The site on this target, the autoproteolytic subunit of bacterial translesion DNA polymerase V, poses a mixed chemical problem. Greasy side chains on strands and loops lie beside an acidic loop, with lysines nearby. A binder has to cover the nonpolar surface while finding partners for the charges and backbone groups it takes away from water.

Target sequence: MNPVCNLITDEERKIISNLKNNSKLNFDKAIAHEFLERKGKYLEIIEDDVDLNEMLVKKPEYSFLIKVKGDSMINCGIDNADTLLVDCSLEPKHGDIVVASINGKILVKKLNFSYRETMLLSENEDYMPIKVGSGDKFDIWGVAIMVIKDRTL

Starting binder, a 72-residue minibinder: MKTREELRAELLSIREQAMELEADNPDDPPYREVFLRESDRWHRDMSPEELEKRIAKARAKLERIKREKAAQ

Computed backbone of the complex, before any changes:
Amino acid sequence: MNPVCNLITDEERKIISNLKNNSKLNFDKAIAHEFLERKGKYLEIIEDDVDLNEMLVKKPEYSFLIKVKGDSMINCGIDNADTLLVDCSLEPKHGDIVVASINGKILVKKLNFSYRETMLLSENEDYMPIKVGSGDKFDIWGVAIMVIKDRTL
Amino acid sequence: MKTREELRAELLSIREQAMELEADNPDDPPYREVFLRESDRWHRDMSPEELEKRIAKARAKLERIKREKAAQ
């Protein structure tokens, strides 16, 4: 059940104000900790200092962002207009979600290694598997490691 | 009244027809193995009511594919 807006205490207002006033997320840890113990036992505040770039992007020199267009991966939580964080330093393996090009088309697919064959699978039953044949120009650009959803859009 | 197994077989048959029209090499045995594995993964836990909805959707998709091929 969503709380009503008049459940915000003065301590909770102070937490919200601290978020708005900082260029980094900088919680009053004592106030935030007490709030979650009283209101949300299924939630946890990250209590250390937060640098969002450091938290979200472990290897920036090997990472890039790509915007998803289409719905072929919708059943693994990747929707149209989502942003993927892609790491090009990772060795792709069976079952990974990859950004790849095949014959000039750039795709986001699940990698399937069968014996002697590579296939690109969708997480949407409306899309057929794509076989990567010996004559195809196929390159894996990187492994998708994070999906970033902007709920305000 | 169709059983759950009959509905799964019907849905698979419709999906195979669409695969034959869309896939580049539908007769390749590893391709068919992956196609069947993925179809089973999607459908094995669906109720008969869910399977009937998927059958209707799959038939509509198949008819769209046939119309697009005929217009080429």

The binder's second helix lies across target residues Met119, Leu121 and Pro129, while its first and third helices reach the loop running from Glu123 to Met128. Residues numbered above 72 are the target's, and lower ones are the binder's unless stated otherwise. All structures and outcomes here are computer predictions, with nothing measured. Each step mutates the working design, the best so far.

## Step 1: position 15

Given Arg15Gly, the model expects greatly diminished binding. Arg15, on the first helix, hydrogen-bonds to the backbone of target Glu125, and the variant cannot be placed reliably. Glycine removes that side chain and may also loosen the helix. The starting design stays.

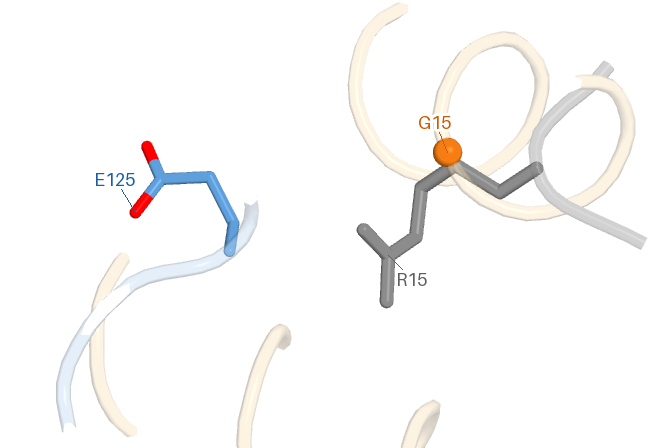
Arg15Gly near Glu125, with the old side chain gray, the new one orange and target residues blue. Throughout, dashed lines are the polar contacts of just the one model drawn; some don't hold up in repeat predictions, and the text doesn't count them.

## Step 2: positions 37 and 42

Arg37Asp+Trp42Phe presumably makes a binder superior to the working design. On the second helix, position 37 trades a hydrogen bond with target Asn112 for one with Tyr115, which Val34 now also touches. Phe42 gives up Asn75 but still covers Glu123 through Glu125, and Asp28 no longer sits near the like-charged Glu117. Either mutation could be responsible, and both are carried forward.

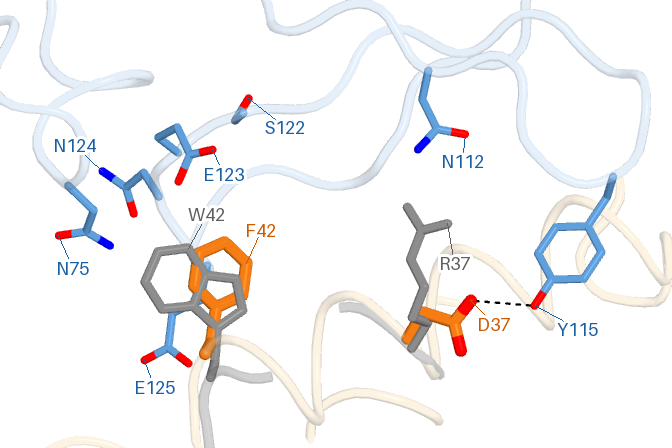
Arg37Asp+Trp42Phe with target Asn75, Asn112, Tyr115 and Glu123 through Glu125.

## Step 3: positions 19, 38 and 57

Of the working design and the Met19Val+Glu38Trp+Lys57Tyr variant, the better predicted binder is the working design, by far. No dependable complex emerges. The mutations shorten a side chain resting on target Met128, put a bulky ring by Leu121 and remove a salt bridge to Asp126, so there are several suspects.

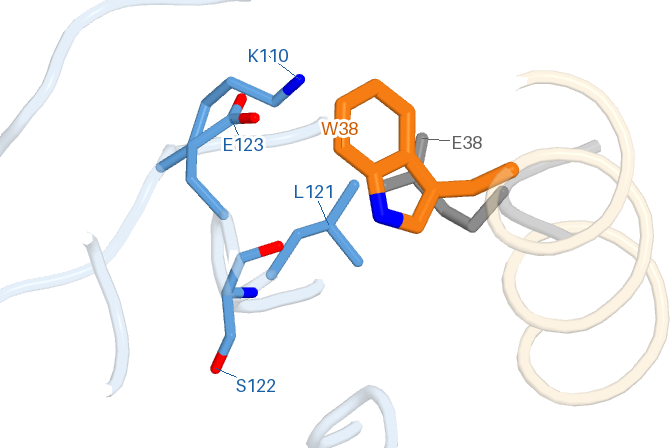
Glu38Trp, laid onto the earlier pose, near target Lys110, Leu121 and Glu123.

## Step 4: positions 15 and 30

Under Arg15Leu+Pro30Arg, predicted affinity drops sharply, and the binder's position is uncertain. Leucine cannot supply Arg15's hydrogen bond. Arginine might seem suited to target Glu117, but it replaces a compact proline that rests there and may help start the second helix.

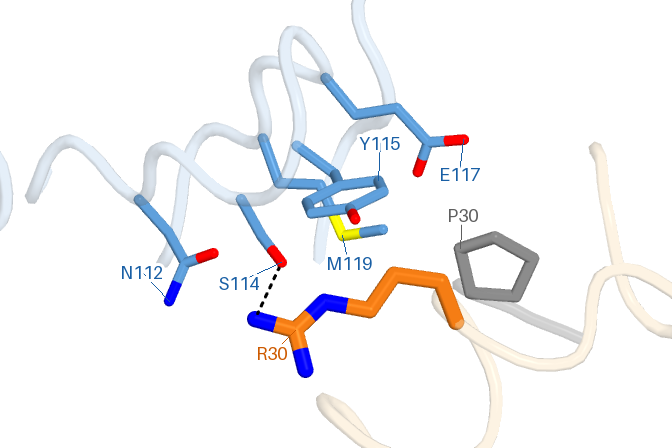
Pro30Arg near target Tyr115, Glu117 and Met119.

## Step 5: positions 11 and 18

The thing to know about Leu11Asn+Ala18Val is that it leaves the predicted interaction about the same. On the first helix, Val18 reaches target Met128, which alanine only grazes, while Asn11 loses a marginal contact with Glu125. The effects may be small or may cancel, and neither mutation is kept.

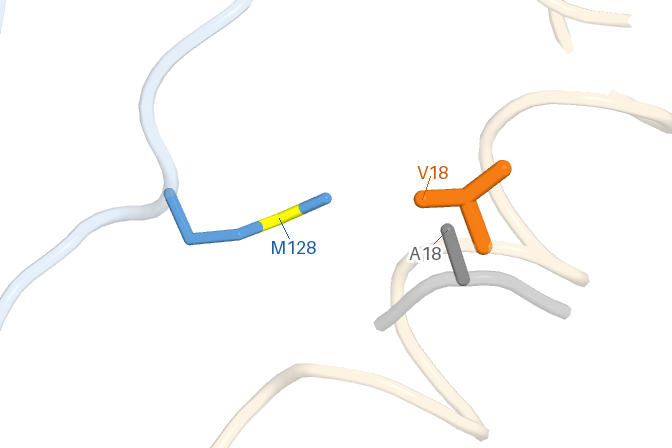
Ala18Val beside target Met128.

## Step 6: position 18

Given Ala18Ile, the model expects improved binding. Isoleucine settles against target Met128, joining Met19 and Phe35, and Asp28 adds packing against Lys131. The longer hydrocarbon probably fills space that alanine leaves around the nonpolar methionine. Ile18 enters the working design.

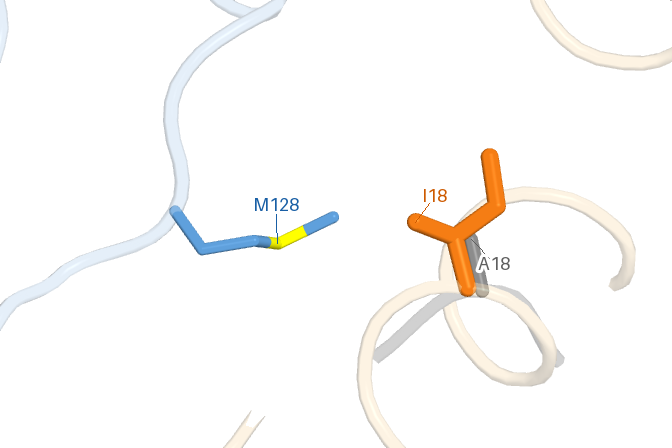
Ala18Ile beside target Met128.

## Step 7: positions 33, 38 and 54

Glu33Gln+Glu38Arg+Arg54Lys presumably makes a binder far inferior to the working design. Gln33 still lies against target Tyr115, Arg38 keeps the Leu121 contact and adds a hydrogen bond to the Ser122 backbone, and Lys54, on the third helix, retains the salt bridge to Glu125. These contacts do not explain the loss.

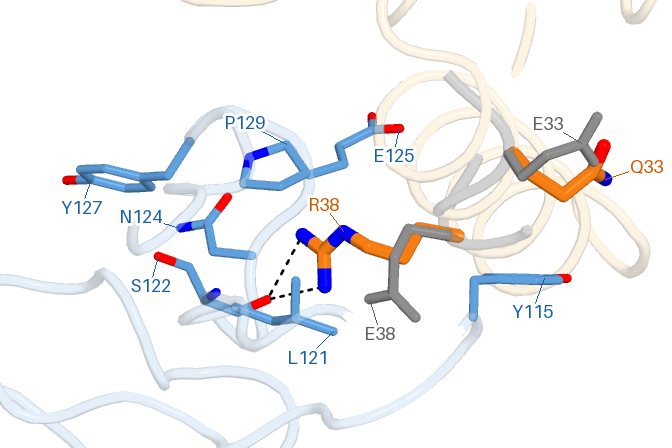
Glu33Gln+Glu38Arg with target Tyr115, Leu121 and Ser122.

## Step 8: positions 38 and 54

Between the working design and the Glu38Arg+Arg54Lys variant, the prediction strongly favors the working design, so the previous loss does not require Gln33. Arg38 pairs with target Glu123 but approaches Lys110, as Arg41 already does, and Asp37 loses its bond to Tyr115. Crowded positive charge could be the cost, or lysine may serve Glu125 less well than arginine.

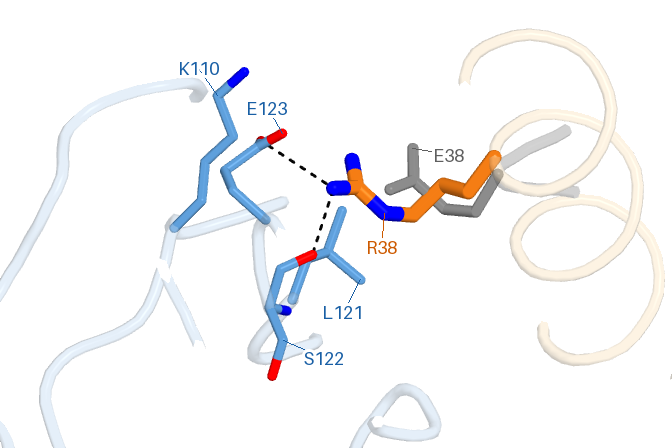
Glu38Arg among target Lys110, Leu121, Ser122 and Glu123.

## Step 9: positions 33, 41 and 65

Under Glu33Gln+Arg41Tyr+Ile65Leu, predicted affinity falls steeply. The binder docks differently: Tyr41 meets target Met128 and Ile130, Gln33 leaves Tyr115 to brush the target's Lys67, and position 65 still has no lasting contact. Losing Arg41's salt bridge to Glu123 may release the original arrangement.

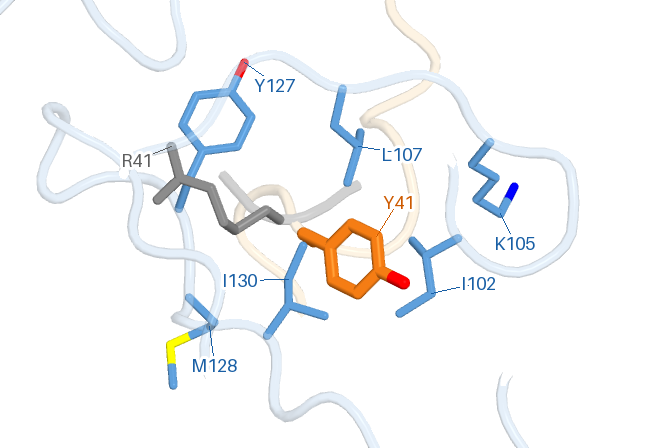
Arg41Tyr, with the old binder laid onto the new pose, near target Met128 and Ile130.

## Step 10: positions 33, 38 and 41

Glu33Gln+Glu38Arg+Arg41Tyr strengthens the predicted interaction, and all three mutations are carried forward. Arg38 takes over the salt bridge to target Glu123, bonds to the Ser122 backbone and lies along Leu121. Tyr41 packs against Glu123 and hydrogen-bonds to it, while Gln33 stays on Tyr115.

Each of these mutations has appeared in a losing combination. A plausible reading is that positions 38 and 41 cooperate, keeping a positive partner for Glu123 without doubling the charge near Lys110. The absence of Lys54 and Leu65 could matter too.

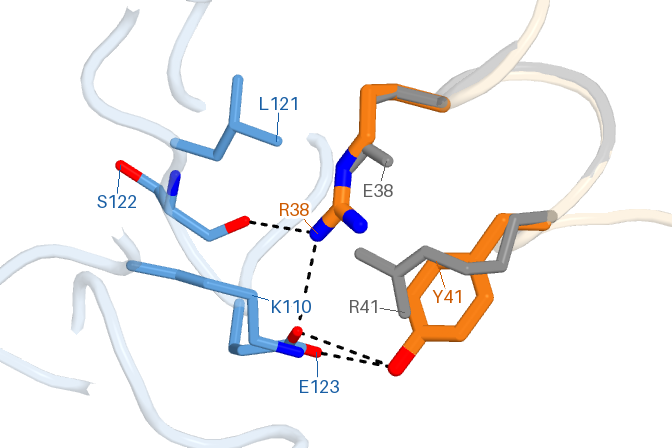
Glu38Arg+Arg41Tyr among target Lys110, Leu121, Ser122 and Glu123.

## Step 11: position 42

Given Phe42Met, the model expects much weaker binding. Methionine touches the same target stretch, Glu123 through Glu125, but Arg38 loses its backbone bond, Ile18 leaves Met128 and Val34 shifts from Pro129 to Leu121. A flat, rigid ring may seat this loop better than a flexible chain.

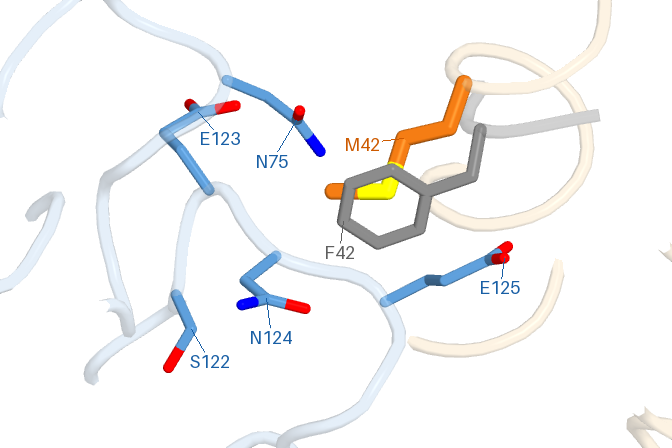
Phe42Met against target Glu123, Asn124 and Glu125.

## Step 12: positions 34 and 54

Val34Trp+Arg54His presumably leaves the binder well behind the working design. Trp34 keeps target Tyr115 and Met119 but trades Pro129 for Ser114, perhaps because it is too large for valine's niche. His54 hydrogen-bonds to Glu125 but, being mostly neutral, loses the salt bridge. Arg15 forms one instead, apparently without making up the difference.

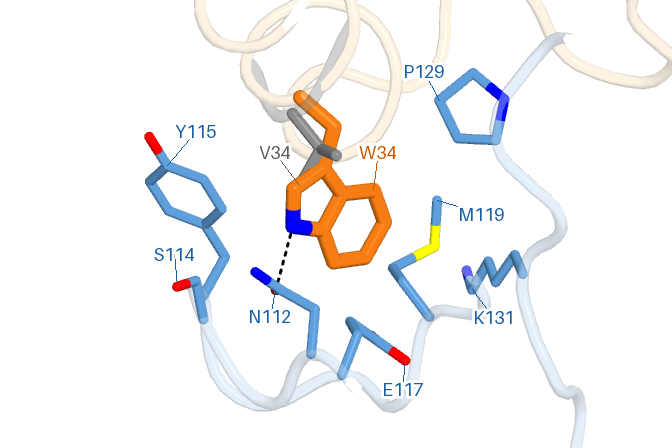
Val34Trp among target Ser114, Tyr115, Met119 and Pro129.

## Step 13: position 31

Of the working design and the Tyr31Phe variant, the former is predicted to bind far better. Removing just a hydroxyl costs the hydrogen bond to the target's Pro129 backbone, along with the ring's contact with Met119 and Ile18's with Met128. That bond probably fixes the ring in place on the nonpolar patch.

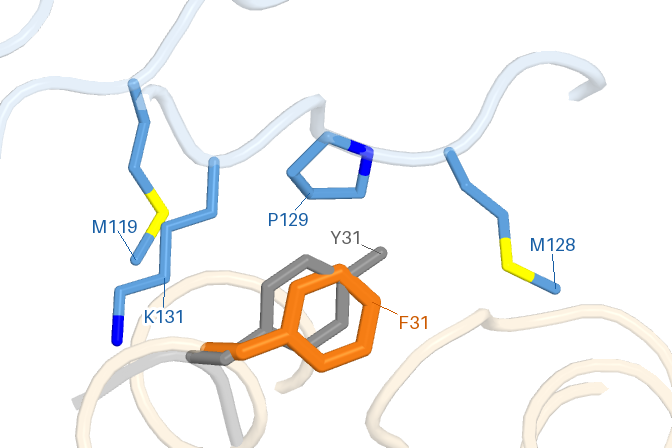
Tyr31Phe near target Met119 and Pro129.

## Step 14: positions 18, 30 and 42

Under Ile18Leu+Pro30Tyr+Phe42Lys, expected affinity declines greatly, with no trustworthy docking. The mutations reshape the contact with target Met128, add bulk by Glu117 and remove the ring from the acidic loop. Lysine's favorable charge does not rescue the combination, and the blame cannot be divided.

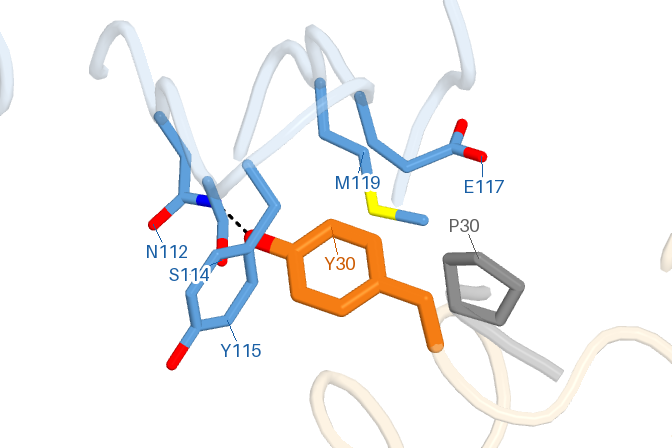
Pro30Tyr near target Tyr115, Glu117 and Met119.

## Step 15: positions 15 and 42

Arg15Met+Phe42Leu markedly weakens the modelled interaction. Met15 touches target Glu125 without the backbone hydrogen bond. Leu42 reaches Asn75 and Glu125 but leaves Glu123 and Asn124. Both losses echo earlier steps, suggesting that nonpolar bulk alone replaces neither arginine's donor groups nor phenylalanine's shape.

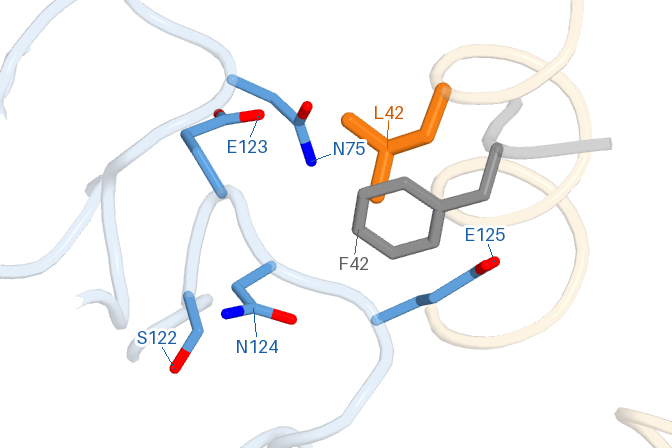
Phe42Leu with target Asn75 and Glu123 through Glu125.

## Step 16: positions 30, 38 and 57

Given Pro30Glu+Arg38Tyr+Lys57Arg, the model expects greatly reduced binding. Yet contacts multiply: Glu30 pairs with target Arg116, Tyr38 bonds to the backbone of Ser122, Asn124 and Tyr127, and Arg57 bridges Glu125 and Asp126. Possible costs are the lost salt bridge to Glu123, the lost proline and repulsion between Glu30 and Glu117.

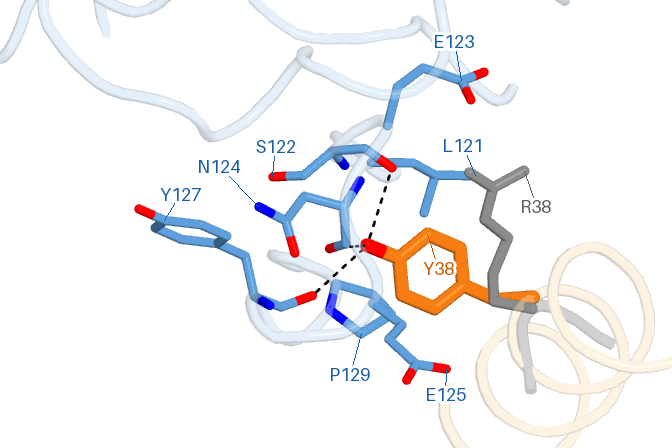
Arg38Tyr with target Leu121 through Glu125, Tyr127 and Pro129.

## Step 17: positions 33, 38 and 61

Gln33Ile+Arg38Asn+Lys61Tyr presumably makes a much poorer binder than the working design, and its placement is unresolved. Asparagine is short and uncharged, an unlikely substitute for Arg38 at target Glu123. Gln33's contact with Tyr115 and Lys61's bond to the Asp126 backbone are also put at risk.

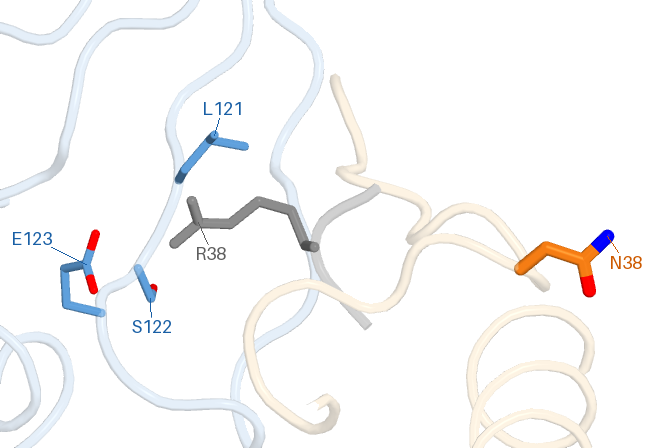
Arg38Asn, laid onto the earlier pose, near target Leu121, Ser122 and Glu123.

## Step 18: position 35

Of the working design and the Phe35Trp variant, neither is predicted to bind appreciably better. The larger ring keeps target Met128 and adds Pro129, while Ile18 loses Met128. One contact may simply offset the other, and Phe35 stays.

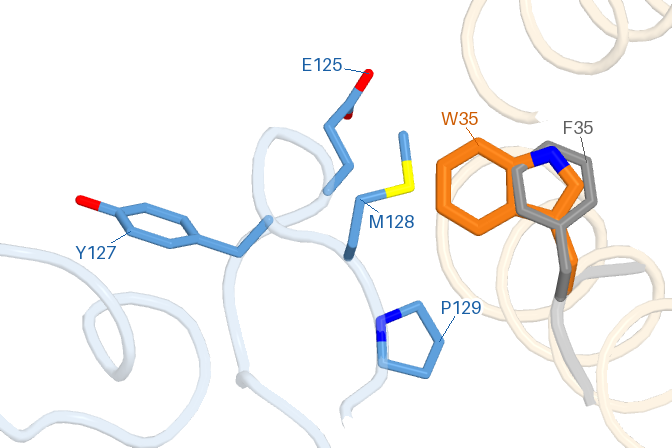
Phe35Trp beside target Met128 and Pro129.

## Step 19: positions 38 and 57

Under Arg38Ala+Lys57Gln, predicted affinity falls a long way. Neither new side chain holds on to the target, so the salt bridges to Glu123 and Asp126 disappear, as does Tyr41's hydrogen bond to Glu123. The acidic loop probably misses these partners, though their separate shares are unknown.

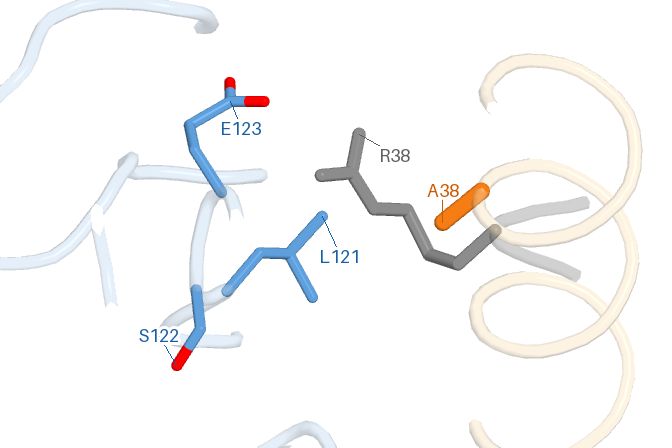
Arg38Ala near target Leu121, Ser122 and Glu123.

## What the target wants

The best design comes from step 10 and carries Ala18Ile+Glu33Gln+Arg37Asp+Glu38Arg+Arg41Tyr+Trp42Phe. Its interface is modelled with confidence, and it is predicted to bind far better than the start.

Final sequence: MKTREELRAELLSIREQIMELEADNPDDPPYRQVFLDRSDYFHRDMSPEELEKRIAKARAKLERIKREKAAQ

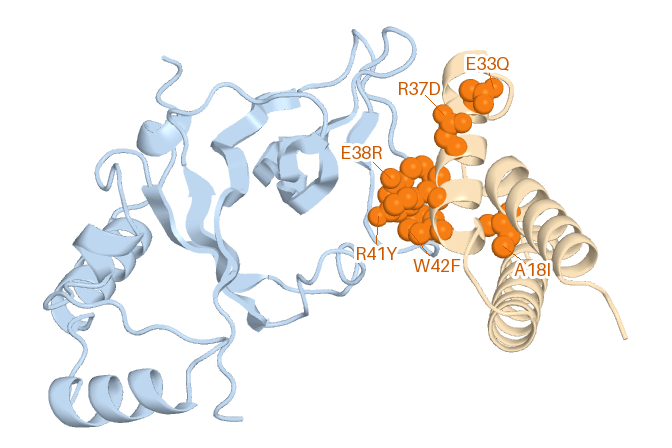
The final complex, with the target pale blue, the binder pale orange and the mutated side chains as orange spheres.

On the nonpolar patch, the predictions favor close-fitting side chains. Ile18, Met19 and an aromatic at 35 surround target Met128, while compact Val34 and Tyr31 cover Met119 and Pro129. Beside them, Gln33 and Asp37 meet Tyr115, and Pro30 rests on Glu117.

Along the acidic loop, they favor positive charges and hydrogen-bond donors around a phenylalanine at 42. Arg38 and Tyr41 together serve target Glu123; Arg15, His43 and Arg54 serve Glu125; and Lys57 and Lys61 serve Asp126. Single mutations support Arg15, Ile18, Tyr31 and Phe42 most directly, while most other preferences rest on combinations or contacts.

The predictions argue against removing Tyr31's hydroxyl, replacing Arg15 or the ring at 42, and stripping positive partners from the acidic loop. More tentatively, they disfavor replacing Pro30, putting a bulky residue at 34, and placing arginines at both 38 and 41 beside target Lys110.